# An antibody Fv against the molybdopterin synthase sulfur carrier subunit

This site posed a problem of mixed chemistry. Hydrophobic side chains on the target's strands lay beside charged residues, loops and a glycine-rich tail, so a binder had to cover nonpolar surface without stranding polar groups. The target was the molybdopterin synthase sulfur carrier subunit from Laurasiatheria, and the binder was an antibody Fv. Every structure and outcome here was computed, and none was measured.

Target sequence: MVPRCQVEVLYFAKSAEITGIRSETISVPQEIKALQLWNEIETRHPRLADVRNQVIFAVRQEYVELGDQLLLLQSGDEIAIIPPISGG

Starting design: VH: QVQLVQSGAEVKETGESLNISCKVSGNSFTNYWISWVRQMPGNGLEWMGRIFLGDSDTNYRPSFQGHVTISADKSTSTAYLQWRSLKASDTAMYYCARGEGGDSSGGYDLKTLVIWGQGTMVTVSS VL: EIVMTQSPLTLPVTPGAPASISCRSSQSPKSKILLDFLDWYLQKPGQSPQLLIYLAKIRFSGVPDRFSGSGSGTDFTLKISRVEAEDVGVYYCMQQYEYSDFGQGTRLEIK

Predicted complex (target, then binder):
């Protein structure tokens, strides 16, 4: 079994409107693929699917592509959900 | 498309009042900051302050607080920059710019100045 | 108040050559988020400023990929891999923690 850790998800701008909260702590496997981490968050907030292909996903200040990239997380890590900026 | 349209150029004398405007068009919502940025002739950009259109929460650079007033009219989606008494040093180009914001209840903001107005030239003679 | 210091203040560049502009902030972010809330803007002659890069590294939509941002904490860099004539103007960094603070600008010139 992969150990779990407690991470903080931070919702910027429109993602905070979608979720109705600014942040939350969630329990996730310490070893997890980037797409699976997103799926954990989306499961908690299904309307985030509306922006899935547009958001900037950041883990520990590093921008992460949603895919098979393996993440090694620690309790206290921050996950930022940043919607795209539009010029109009 | 969202656009910021500013009021026209102004030629004024010291001591006069002035109100310039920045109208946001093409958007029905709502969680945005409007910043005012000054550019004195031959100089760089200087952020003056911002206002959140949702609740008129206002944040001034301290050097401008008390000299200018930033306000907004939500029903017309218009932000204002106002002087009660102009000084010759107020001669400058004034831009408004829109940043993407969270809501007033707690989302994290991106106050990046994405959309800029065309500028309003203010000339103040003594 | 955070002081943003740019260098150089004037940058003459031969067309096709690379360019690099430095921006240094007087303080690191106060927030535990640790994202770099630093933007880069270009003001072309006679125009309003335009956004190039936000969050230190993210290229705004429509900005050519010859522009890139890097750095973190207090030291940031904007690079142009091959300068073109249309890149002439004044480049500003800006941070947005409590207030928004612009650097003094870097004038890019074709020599």
């Amino acid at each position: 079994m992969v150990p779990r850790c407690q991470v903080e998800v931070l919702y910027f701008a429109k993602s905070a409107e979608i979720t109705g909260i600014r942040s939350e702590t969630i329990s996730v496997p310490q070893e997890i693929k980037a797409l699976q981490l997103w799926n954990e968050i989306e499961t908690r907030h299904p309307r985030l699917a509306d922006v899935r292909n547009q958001v900037i996903f950041a883990v520990r200040q590093e921008y992460v592509e949603l895919g098979d990239q393996l993440l090694l997380l620690q309790s206290g890590d921050e996950i930022a959900i940043i919607p795209p900026i539009s010029g109009g | 498309q969202v656009q910021l349209v500013q009021s026209g150029a102004e030629v004024k004398e010291t001591g006069e009042s002035l109100n310039i405007s920045c109208k946001v068009s093409g958007n029905s919502f709502t969680n945005y900051w409007i910043s005012w940025v000054r550019q004195m002739p031959g100089n760089g950009l200087e952020w003056m302050g911002r206002i959140f259109l949702g609740d008129s929460d206002t944040n001034y650079r301290p050097s401008f607080q008390g000299h200018v007033t930033i306000s907004a009219d939500k029903s017309t989606s218009t932000a204002y920059l106002q002087w009660r008494s102009l000084k010759a040093s107020d001669t400058a180009m004034y831009y408004c710019a829109r940043g993407e914001g969270g809501d007033s209840s707690g989302g994290y903001d991106l106050k990046t100045l994405v959309i800029w107005g065309q500028g309003t030239m203010v000339t103040v003679s003594s | 108040e955070i002081v943003m210091t740019q260098s150089p203040l004037t940058l003459p560049v031969t067309p096709g050559a690379p360019a690099s502009i430095s921006c240094r902030s007087s303080q690191s972010p106060k927030s535990k988020i640790l994202l770099d809330f630093l933007d880069w803007y270009l003001q072309k002659p006679g125009q309003s400023p335009q956004l190039l890069i936000y969050l230190a590294k993210i290229r705004f939509s429509g900005v050519p990929d010859r522009f890139s941002g890097s750095g973190s904490g207090t030291d940031f860099t904007l690079k142009i891999s091959r300068v073109e004539a249309e890149d002439v103007g004044v480049y500003y960094c800006m941070q947005q923690y409590e207030y928004s603070d612009f650097g003094q600008g870097t004038r890019l010139e074709i020599k």

H: and L: mark the binder's heavy and light chains, and residues without a prefix belong to the target. Numbering runs sequentially along each chain and follows no antibody scheme. A script chose the substitutions, and each trial was compared with the working design, the best one up to that point.

## Trial 1: H:G107Y

H:Gly107, in CDR-H3, only grazed Tyr11, Ala16 and Arg22. Tyrosine there was predicted to make a looser binder than the working design. The variant had no reliable pose, so contacts could not explain the loss. A bulky, less flexible residue may have suited the loop poorly in this setting. The starting design was kept.

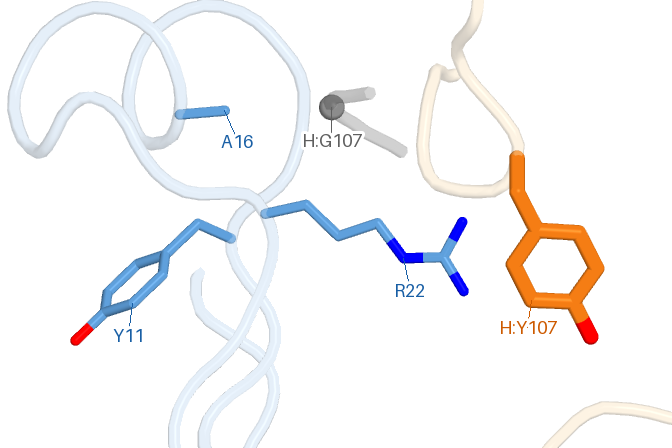
H:G107Y laid onto the earlier pose near Tyr11, Ala16 and Arg22, with the old side chain gray, the new one orange and target residues blue. The close-ups each come from a single predicted structure, whose polar contacts are dashed; only those that persist from model to model count as bonds in the text.

## Trial 2: H:Y108W/H:D109Y/L:Y54T/L:L55Y

H:Tyr108 lay against Leu10, Phe12 and Arg22, hydrogen-bonded to Arg22 and paired its backbone with Tyr11 and Ala13. H:Asp109 brushed Phe12. Framework residue L:Tyr54 covered Ile56 and Ile85, while L:Leu55 in CDR-L2 met Ile82 and made a backbone hydrogen bond to Tyr63.

Predicted binding worsened sharply, and the set was dropped. No convincing complex emerged. Altering packing on both chains may have been too disruptive, but no single substitution could be blamed.

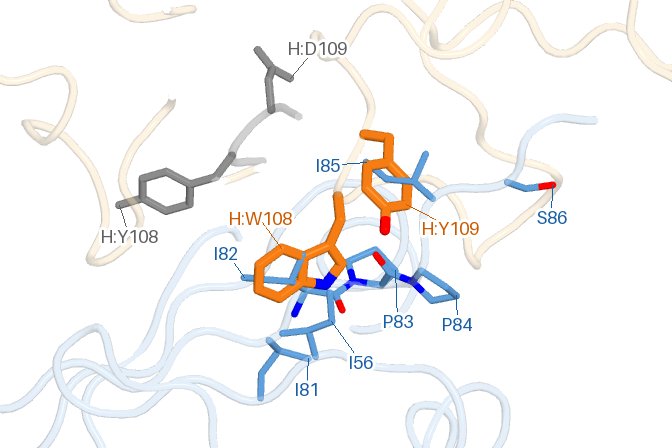
H:Y108W/H:D109Y laid onto the earlier pose, with Ile56 and Ile81 through Ser86.

## Trial 3: H:E100T/H:G102W/L:I33K/L:L34K

In CDR-H3, H:Glu100 rested on Ile85 and H:Gly102 skimmed Ala13. In CDR-L1, L:Ile33 touched Leu10 and Phe12, and L:Leu34 touched Gln61. With these substitutions, the binder likely ranked below the working design, which stayed in place. Its placement was uncertain. One plausible cost was putting a charged lysine where isoleucine had covered nonpolar surface.

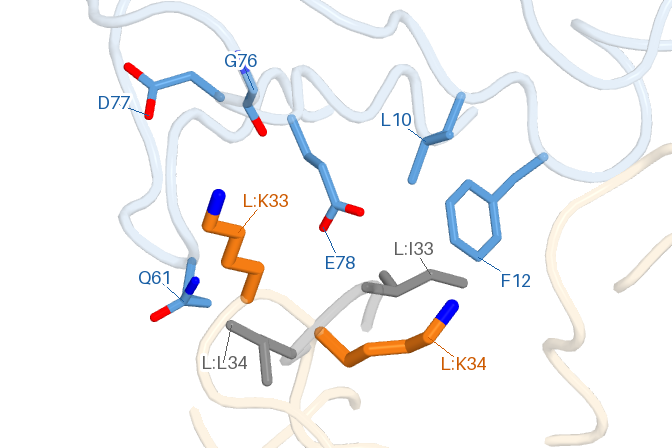
L:I33K/L:L34K laid onto the earlier pose, with Leu10, Phe12, Gln61 and Gly76 through Glu78.

## Trial 4: H:V114F/L:Y54I

H:Val114 in CDR-H3 and L:Tyr54 both contacted Ile85, and the tyrosine also reached Ile56. The variant performed worse than the working design in the prediction and was set aside. It could not be placed with confidence. Both replacements were hydrophobic, which suggested that shape or the tyrosine hydroxyl also mattered around Ile85.

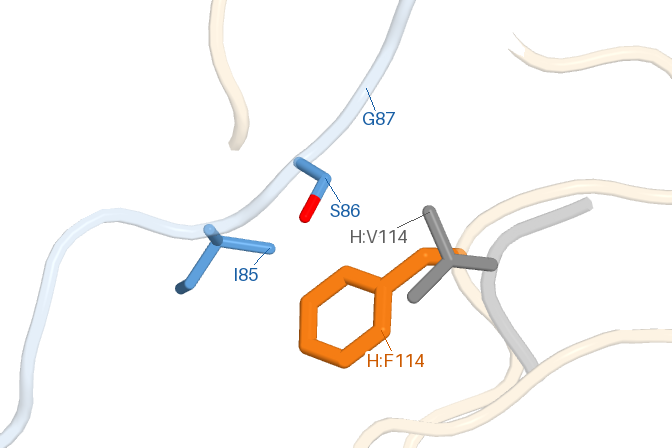
H:V114F with Ile85, Ser86 and Gly87.

## Trial 5: L:L34Q/L:Y54I

L:Leu34 sat against Gln61, and L:Tyr54 spanned Ile56 and Ile85. Incorporating the pair was expected to reduce affinity, so it was discarded. Again there was no dependable pose. L:Y54I was shared with the previous trial, making loss of the ring a suspect, although it had not been tested alone.

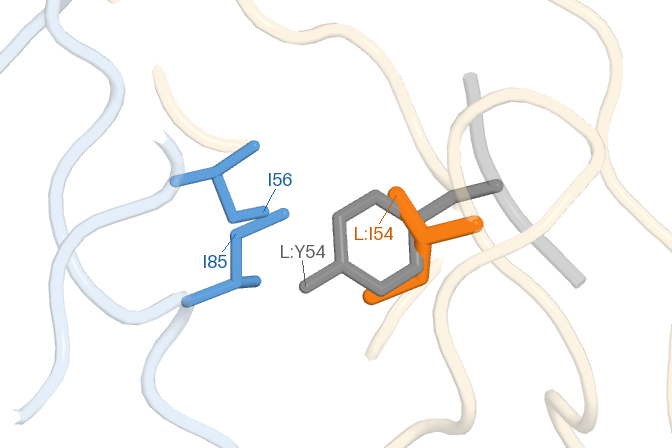
L:Y54I with Ile56 and Ile85.

## Trial 6: H:Y108N/H:T112F

H:Tyr108 supplied packing and hydrogen bonds around Phe12 and Arg22, and H:Thr112, further along CDR-H3, touched Ile85. The pair likely made the binder looser than the working design and was not kept. The binding mode was unresolved. Asparagine probably could not cover what the tyrosine ring had, and phenylalanine may have crowded Ile85.

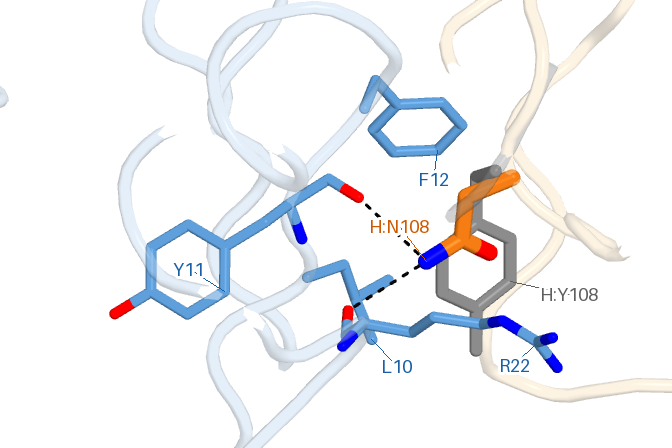
H:Y108N with Leu10, Tyr11, Phe12 and Arg22.

## Trial 7: H:L110R/H:T112R

H:Leu110 in CDR-H3 bridged Phe12 and Ile85, with H:Thr112 also on Ile85. Computed binding worsened greatly, and the pair was rejected. No credible pose was found. Charged guanidinium groups are costly to bury, and this hydrophobic patch probably offered nothing to repay the loss of their water.

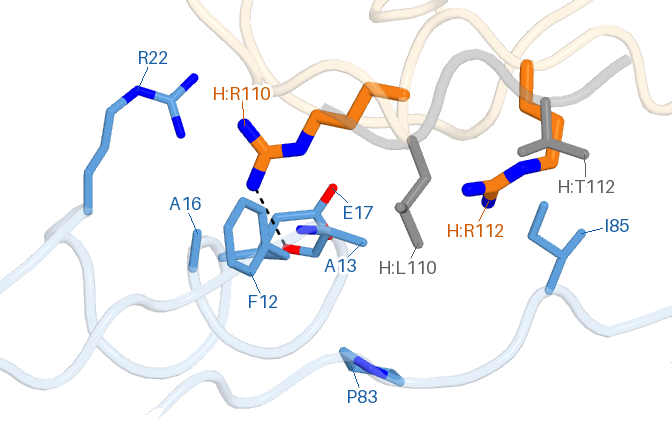
H:L110R/H:T112R with Phe12, Ala13, Ala16, Glu17, Arg22, Pro83 and Ile85.

## Trial 8: H:G106T/H:Y108F/H:L110V/L:Y54V

H:Gly106 in CDR-H3 made slight contact with Arg22, to which H:Tyr108 hydrogen-bonded. H:Leu110 covered Phe12 and Ile85, and L:Tyr54 covered Ile56 and Ile85. With this set, the binder was predicted to rank far below the working design, which was retained. The variant lacked a trustworthy pose. The shorter valines may have left Ile85 poorly covered, though the other substitutions could also have contributed.

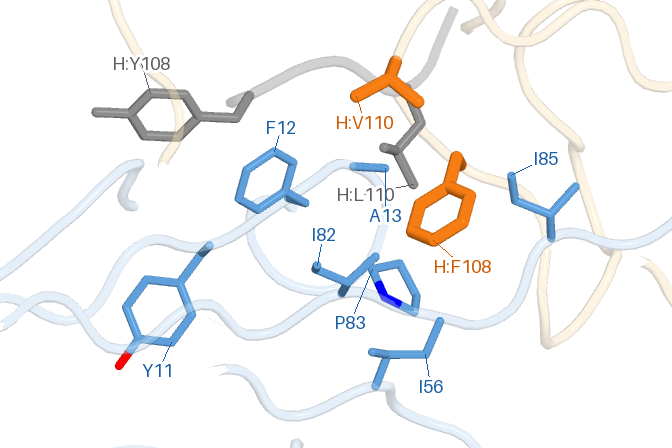
H:Y108F/H:L110V laid onto the earlier pose, with Tyr11, Phe12, Ala13, Ile56, Ile82, Pro83 and Ile85.

## Trial 9: H:L110W/L:D36L

H:Leu110 lay on Phe12 and Ile85, whereas L:Asp36 in CDR-L1 had no consistent target contact. The variant performed better in the prediction and became the working design.

The pose shifted. H:Trp110 met Ile82 and Ile85, and L:Leu36 settled against Gln61 and Tyr63. L:Ser31 and the backbone of L:Lys32 gained hydrogen bonds to Glu78, and L:Ile33 reached Arg60. Contacts from H:Val2 to Gly88, H:Ile115 to Gly87 and L:Leu34 to Gln61 disappeared. Closer engagement of CDR-L1 and a larger ring on the isoleucines plausibly outweighed those losses, but the credit could not be divided.

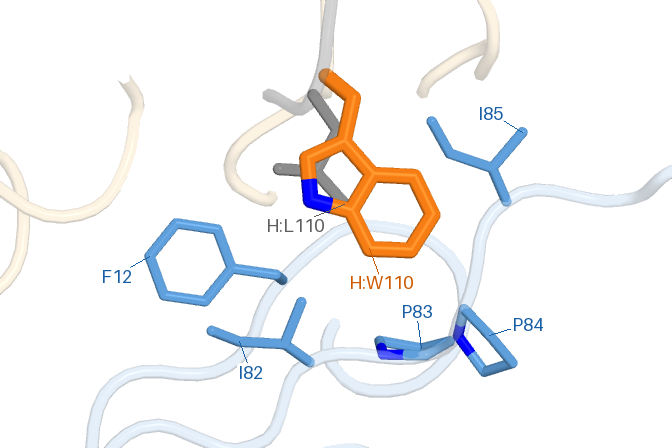
H:L110W with Phe12 and Ile82 through Ile85.

## Trial 10: L:L55W

In the new pose, L:Leu55 contributed a backbone hydrogen bond to Tyr63. Tryptophan was expected to leave affinity about the same, and it was not adopted.

L:Trp55 kept that bond and spread over Ile56, Ile82, Pro84 and Ile85. H:Glu100 also gained contact with Ser86 and a hydrogen bond to its backbone. The added contacts did not explain why the prediction stayed level.

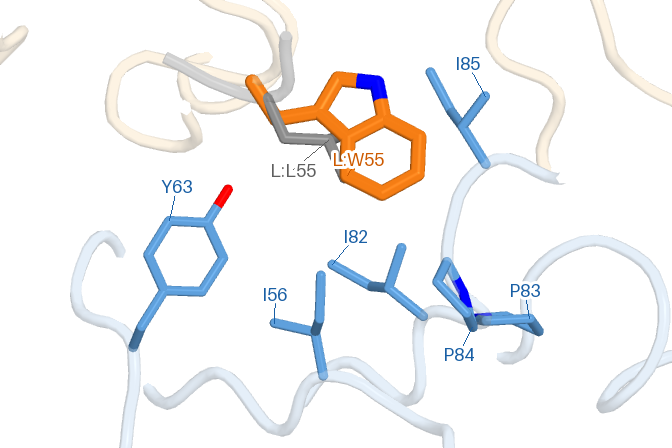
L:L55W with Ile56, Tyr63 and Ile82 through Ile85.

## Trial 11: L:L36V

L:Leu36 nestled against Gln61 and Tyr63. Valine likely made a looser binder than the working design, so leucine stayed.

L:Val36 held no lasting contact. The bonds from L:Ser31 and L:Lys32 to Glu78 vanished, as did the contact between L:Ile33 and Arg60, although L:Tyr54 gained a hydrogen bond to the Ile85 backbone. This single substitution suggested that leucine's extra reach helped seat the whole of CDR-L1.

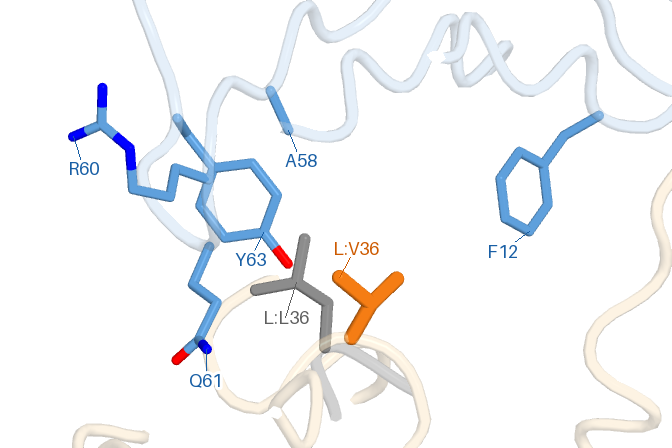
L:L36V with Phe12, Ala58, Arg60, Gln61 and Tyr63.

## Trial 12: H:Y108P/L:F37W

H:Tyr108 now touched Leu10 and Phe12 and paired its backbone with Ala13. L:Phe37 in CDR-L1 also met Phe12. Modelled binding worsened, and neither substitution was kept.

The pose moved, leaving H:Pro108 on Phe12 alone and L:Trp37 without a stable contact. L:Ile33 left Arg60, and L:Gly73 lost a backbone bond to Gln61, while L:Tyr54 bonded to the Ile85 backbone and L:Leu55 reached Ile82. Proline's lack of an amide hydrogen may have broken the pairing with Ala13, and tryptophan may have fitted poorly beside Phe12.

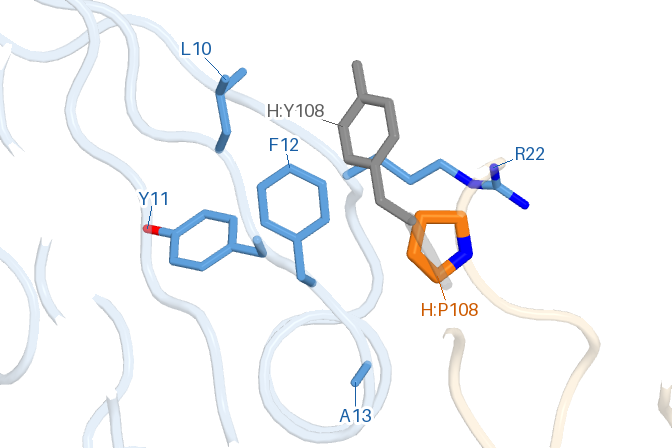
H:Y108P with Leu10 through Ala13 and Arg22.

## Trial 13: H:Y108F/H:W110M/L:K32N/L:K57Y

H:Tyr108 engaged Leu10, Phe12 and Ala13, and H:Trp110 covered Ile82 and Ile85. L:Lys32 bonded through its backbone to Glu78, and L:Lys57 in CDR-L2 leaned on Tyr63. With these substitutions, the binder likely ranked below the working design, and they were abandoned.

Each replacement kept its predecessor's contacts, and H:Phe108 added packing on Arg22 and backbone pairing with Tyr11. The contacts therefore left the decline unexplained.

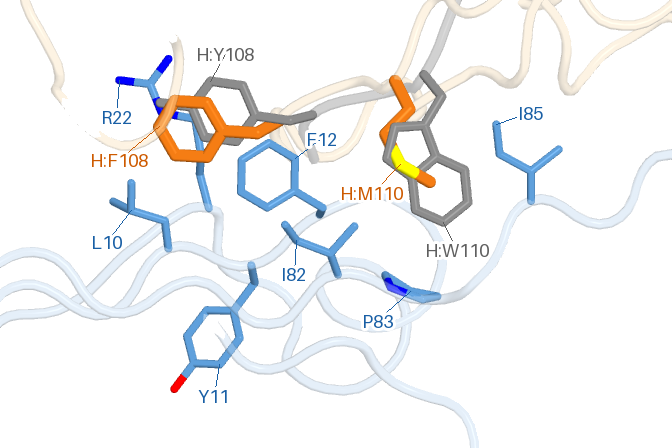
H:Y108F/H:W110M with Leu10, Tyr11, Phe12, Arg22, Ile82, Pro83 and Ile85.

## Trial 14: L:F37N

L:Phe37 made an aromatic contact with Phe12. The asparagine variant was predicted to perform far worse than the working design and was dropped. No well-defined complex remained. A small polar amide was probably a poor partner for Phe12, and the phenyl ring may also have supported the shape of CDR-L1.

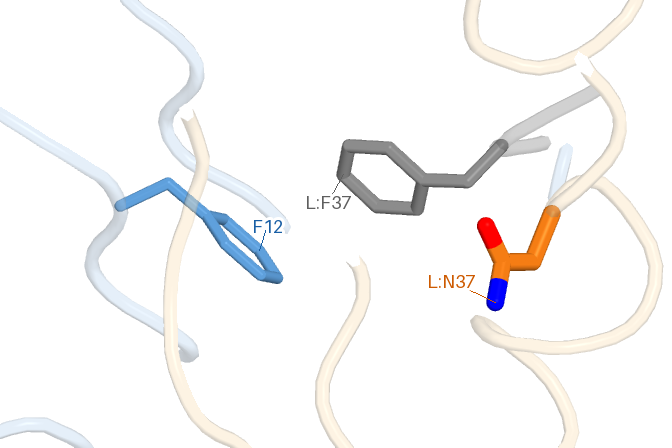
L:F37N with Phe12.

## Trial 15: H:G107Y/H:W110Y/L:S31Y/L:I58F

H:Gly107 lightly touched Tyr11, Ala13, Ala16 and Arg22, and H:Trp110 rested on Ile82 and Ile85. L:Ser31 hydrogen-bonded to Glu78, and L:Ile58 in CDR-L2 contacted Ile56 and Tyr63. Incorporating the set was expected to boost affinity, and it became the working design.

L:Tyr31 lay across Glu8, Leu10 and Glu78, and L:Phe58 kept the isoleucine's partners. H:Tyr110 retained Ile85, while H:Tyr107 had no persistent contact. H:Asp109 gained a salt bridge with Arg22, L:Ile33 traded Phe12 for Ala58 and Ile79, and H:Tyr108 left Leu10. Wider coverage of the strands was a plausible benefit, but no substitution was isolated. H:G107Y, unfavorable alone in the starting design, was at least tolerated here.

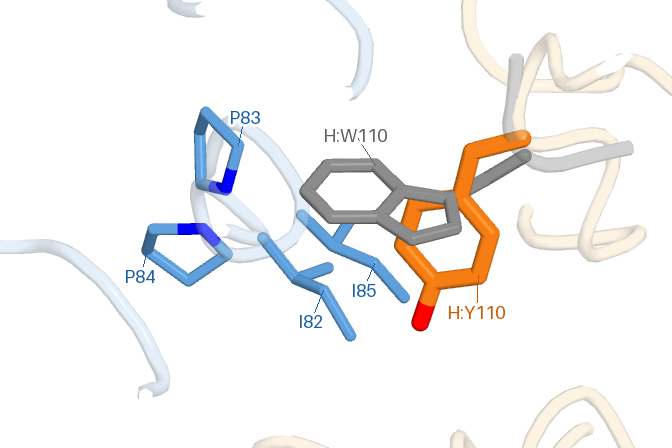
H:W110Y with Ile82 through Ile85.

## Trial 16: H:Y110K/L:Y31K/L:L35Q/L:Y54I

H:Tyr110 and L:Tyr54 both touched Ile85. In CDR-L1, L:Tyr31 covered Glu8, Leu10 and Glu78, and L:Leu35 met Gln61. The set likely made a much looser binder than the working design and was rejected. Its pose could not be established. Any attraction between lysine and the glutamates apparently failed to offset the lost rings and a charge placed near Ile85.

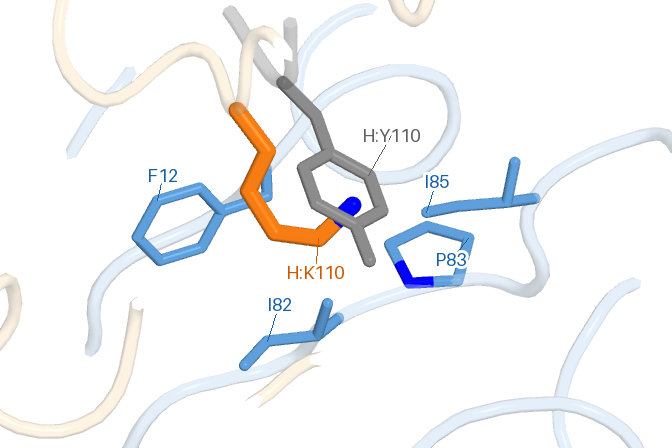
H:Y110K with Phe12, Ile82, Pro83 and Ile85.

## Trial 17: L:L55W

L:Leu55 now touched Ile82 and kept its backbone bond to Tyr63. Predicted binding improved with tryptophan, which was carried into the working design.

L:Trp55 preserved the bond and covered Ile56, Ile82, Pro84 and Ile85. H:Glu100 gained contact with Ser86, and H:Tyr110 with Phe12. The broad indole probably suited this nonpolar patch. It had made the same contacts without benefit in trial 10, so its value seemed to depend on the substitutions adopted since, perhaps the smaller ring at H:110.

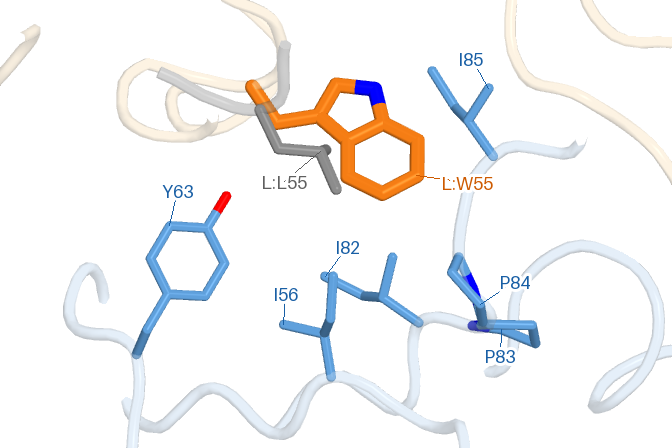
L:L55W with Ile56, Tyr63 and Ile82 through Ile85.

## Trial 18: L:K30Y/L:Y54F

L:Lys30 in CDR-L1 scarcely reached Glu78, and L:Tyr54 sat on Ile85. With this pair, the binder was predicted to rank far below the working design, which was kept.

L:Phe54 still touched Ile85, but L:Tyr30 found no regular partner, and L:Tyr31 came away from Glu8, Leu10 and Glu78. L:Lys32 gained packing and a backbone bond with Gln61, and L:Trp55 reached Pro83. Rearrangement of CDR-L1 was a likely cost, although the missing hydroxyl at L:54 could also have mattered.

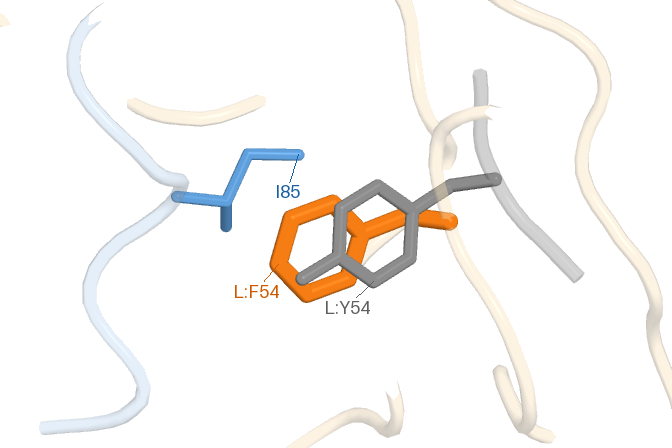
L:Y54F with Ile85.

## The resulting design

The best design came from trial 17 and carried H:G107Y/H:L110Y/L:S31Y/L:D36L/L:L55W/L:I58F. It was predicted to bind far better than the start, with a confidently modelled interface.

Final design: VH: QVQLVQSGAEVKETGESLNISCKVSGNSFTNYWISWVRQMPGNGLEWMGRIFLGDSDTNYRPSFQGHVTISADKSTSTAYLQWRSLKASDTAMYYCARGEGGDSSGYYDYKTLVIWGQGTMVTVSS VL: EIVMTQSPLTLPVTPGAPASISCRSSQSPKYKILLLFLDWYLQKPGQSPQLLIYWAKFRFSGVPDRFSGSGSGTDFTLKISRVEAEDVGVYYCMQQYEYSDFGQGTRLEIK

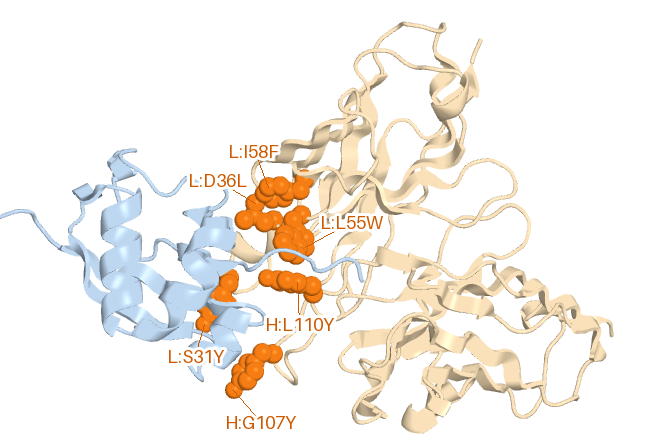
The whole final complex, with the target pale blue, the binder pale orange and side chains that differ from the start as orange spheres.

## What this target wants from a binder

The predictions favored aromatic cover over Phe12, Ile56 and Ile82 through Ile85. In the final model this came from H:Tyr110, L:Phe37, L:Tyr54, L:Trp55 and L:Phe58. The clearest single-substitution evidence supported phenylalanine over asparagine at L:37, leucine over valine at L:36 against Gln61 and Tyr63, and tryptophan at L:55 given suitable neighbors.

The favored design also held CDR-L1 along the strands, with L:Tyr31 across Glu8, Leu10 and Glu78, and L:Ile33 on Ala58, Arg60 and Glu78 through Ala80. Binder backbone bonded to Glu78, Gln61 and Tyr63. In CDR-H3, H:Tyr107 now lay on Ala13, Ala16 and Glu17, while polar side chains had specific partners: H:Asp109 with Arg22, H:Ser104 with Glu17, and H:Glu100 with the Ser86 backbone.

The predictions disfavored positive charge beside the hydrophobic patch, especially at H:110, and changes that pulled CDR-L1 away from Glu78. Every variant that replaced L:Tyr54 or H:Tyr108 also fared worse. Those replacements and the added charges always came with other substitutions, so they remained cautions and not established causes.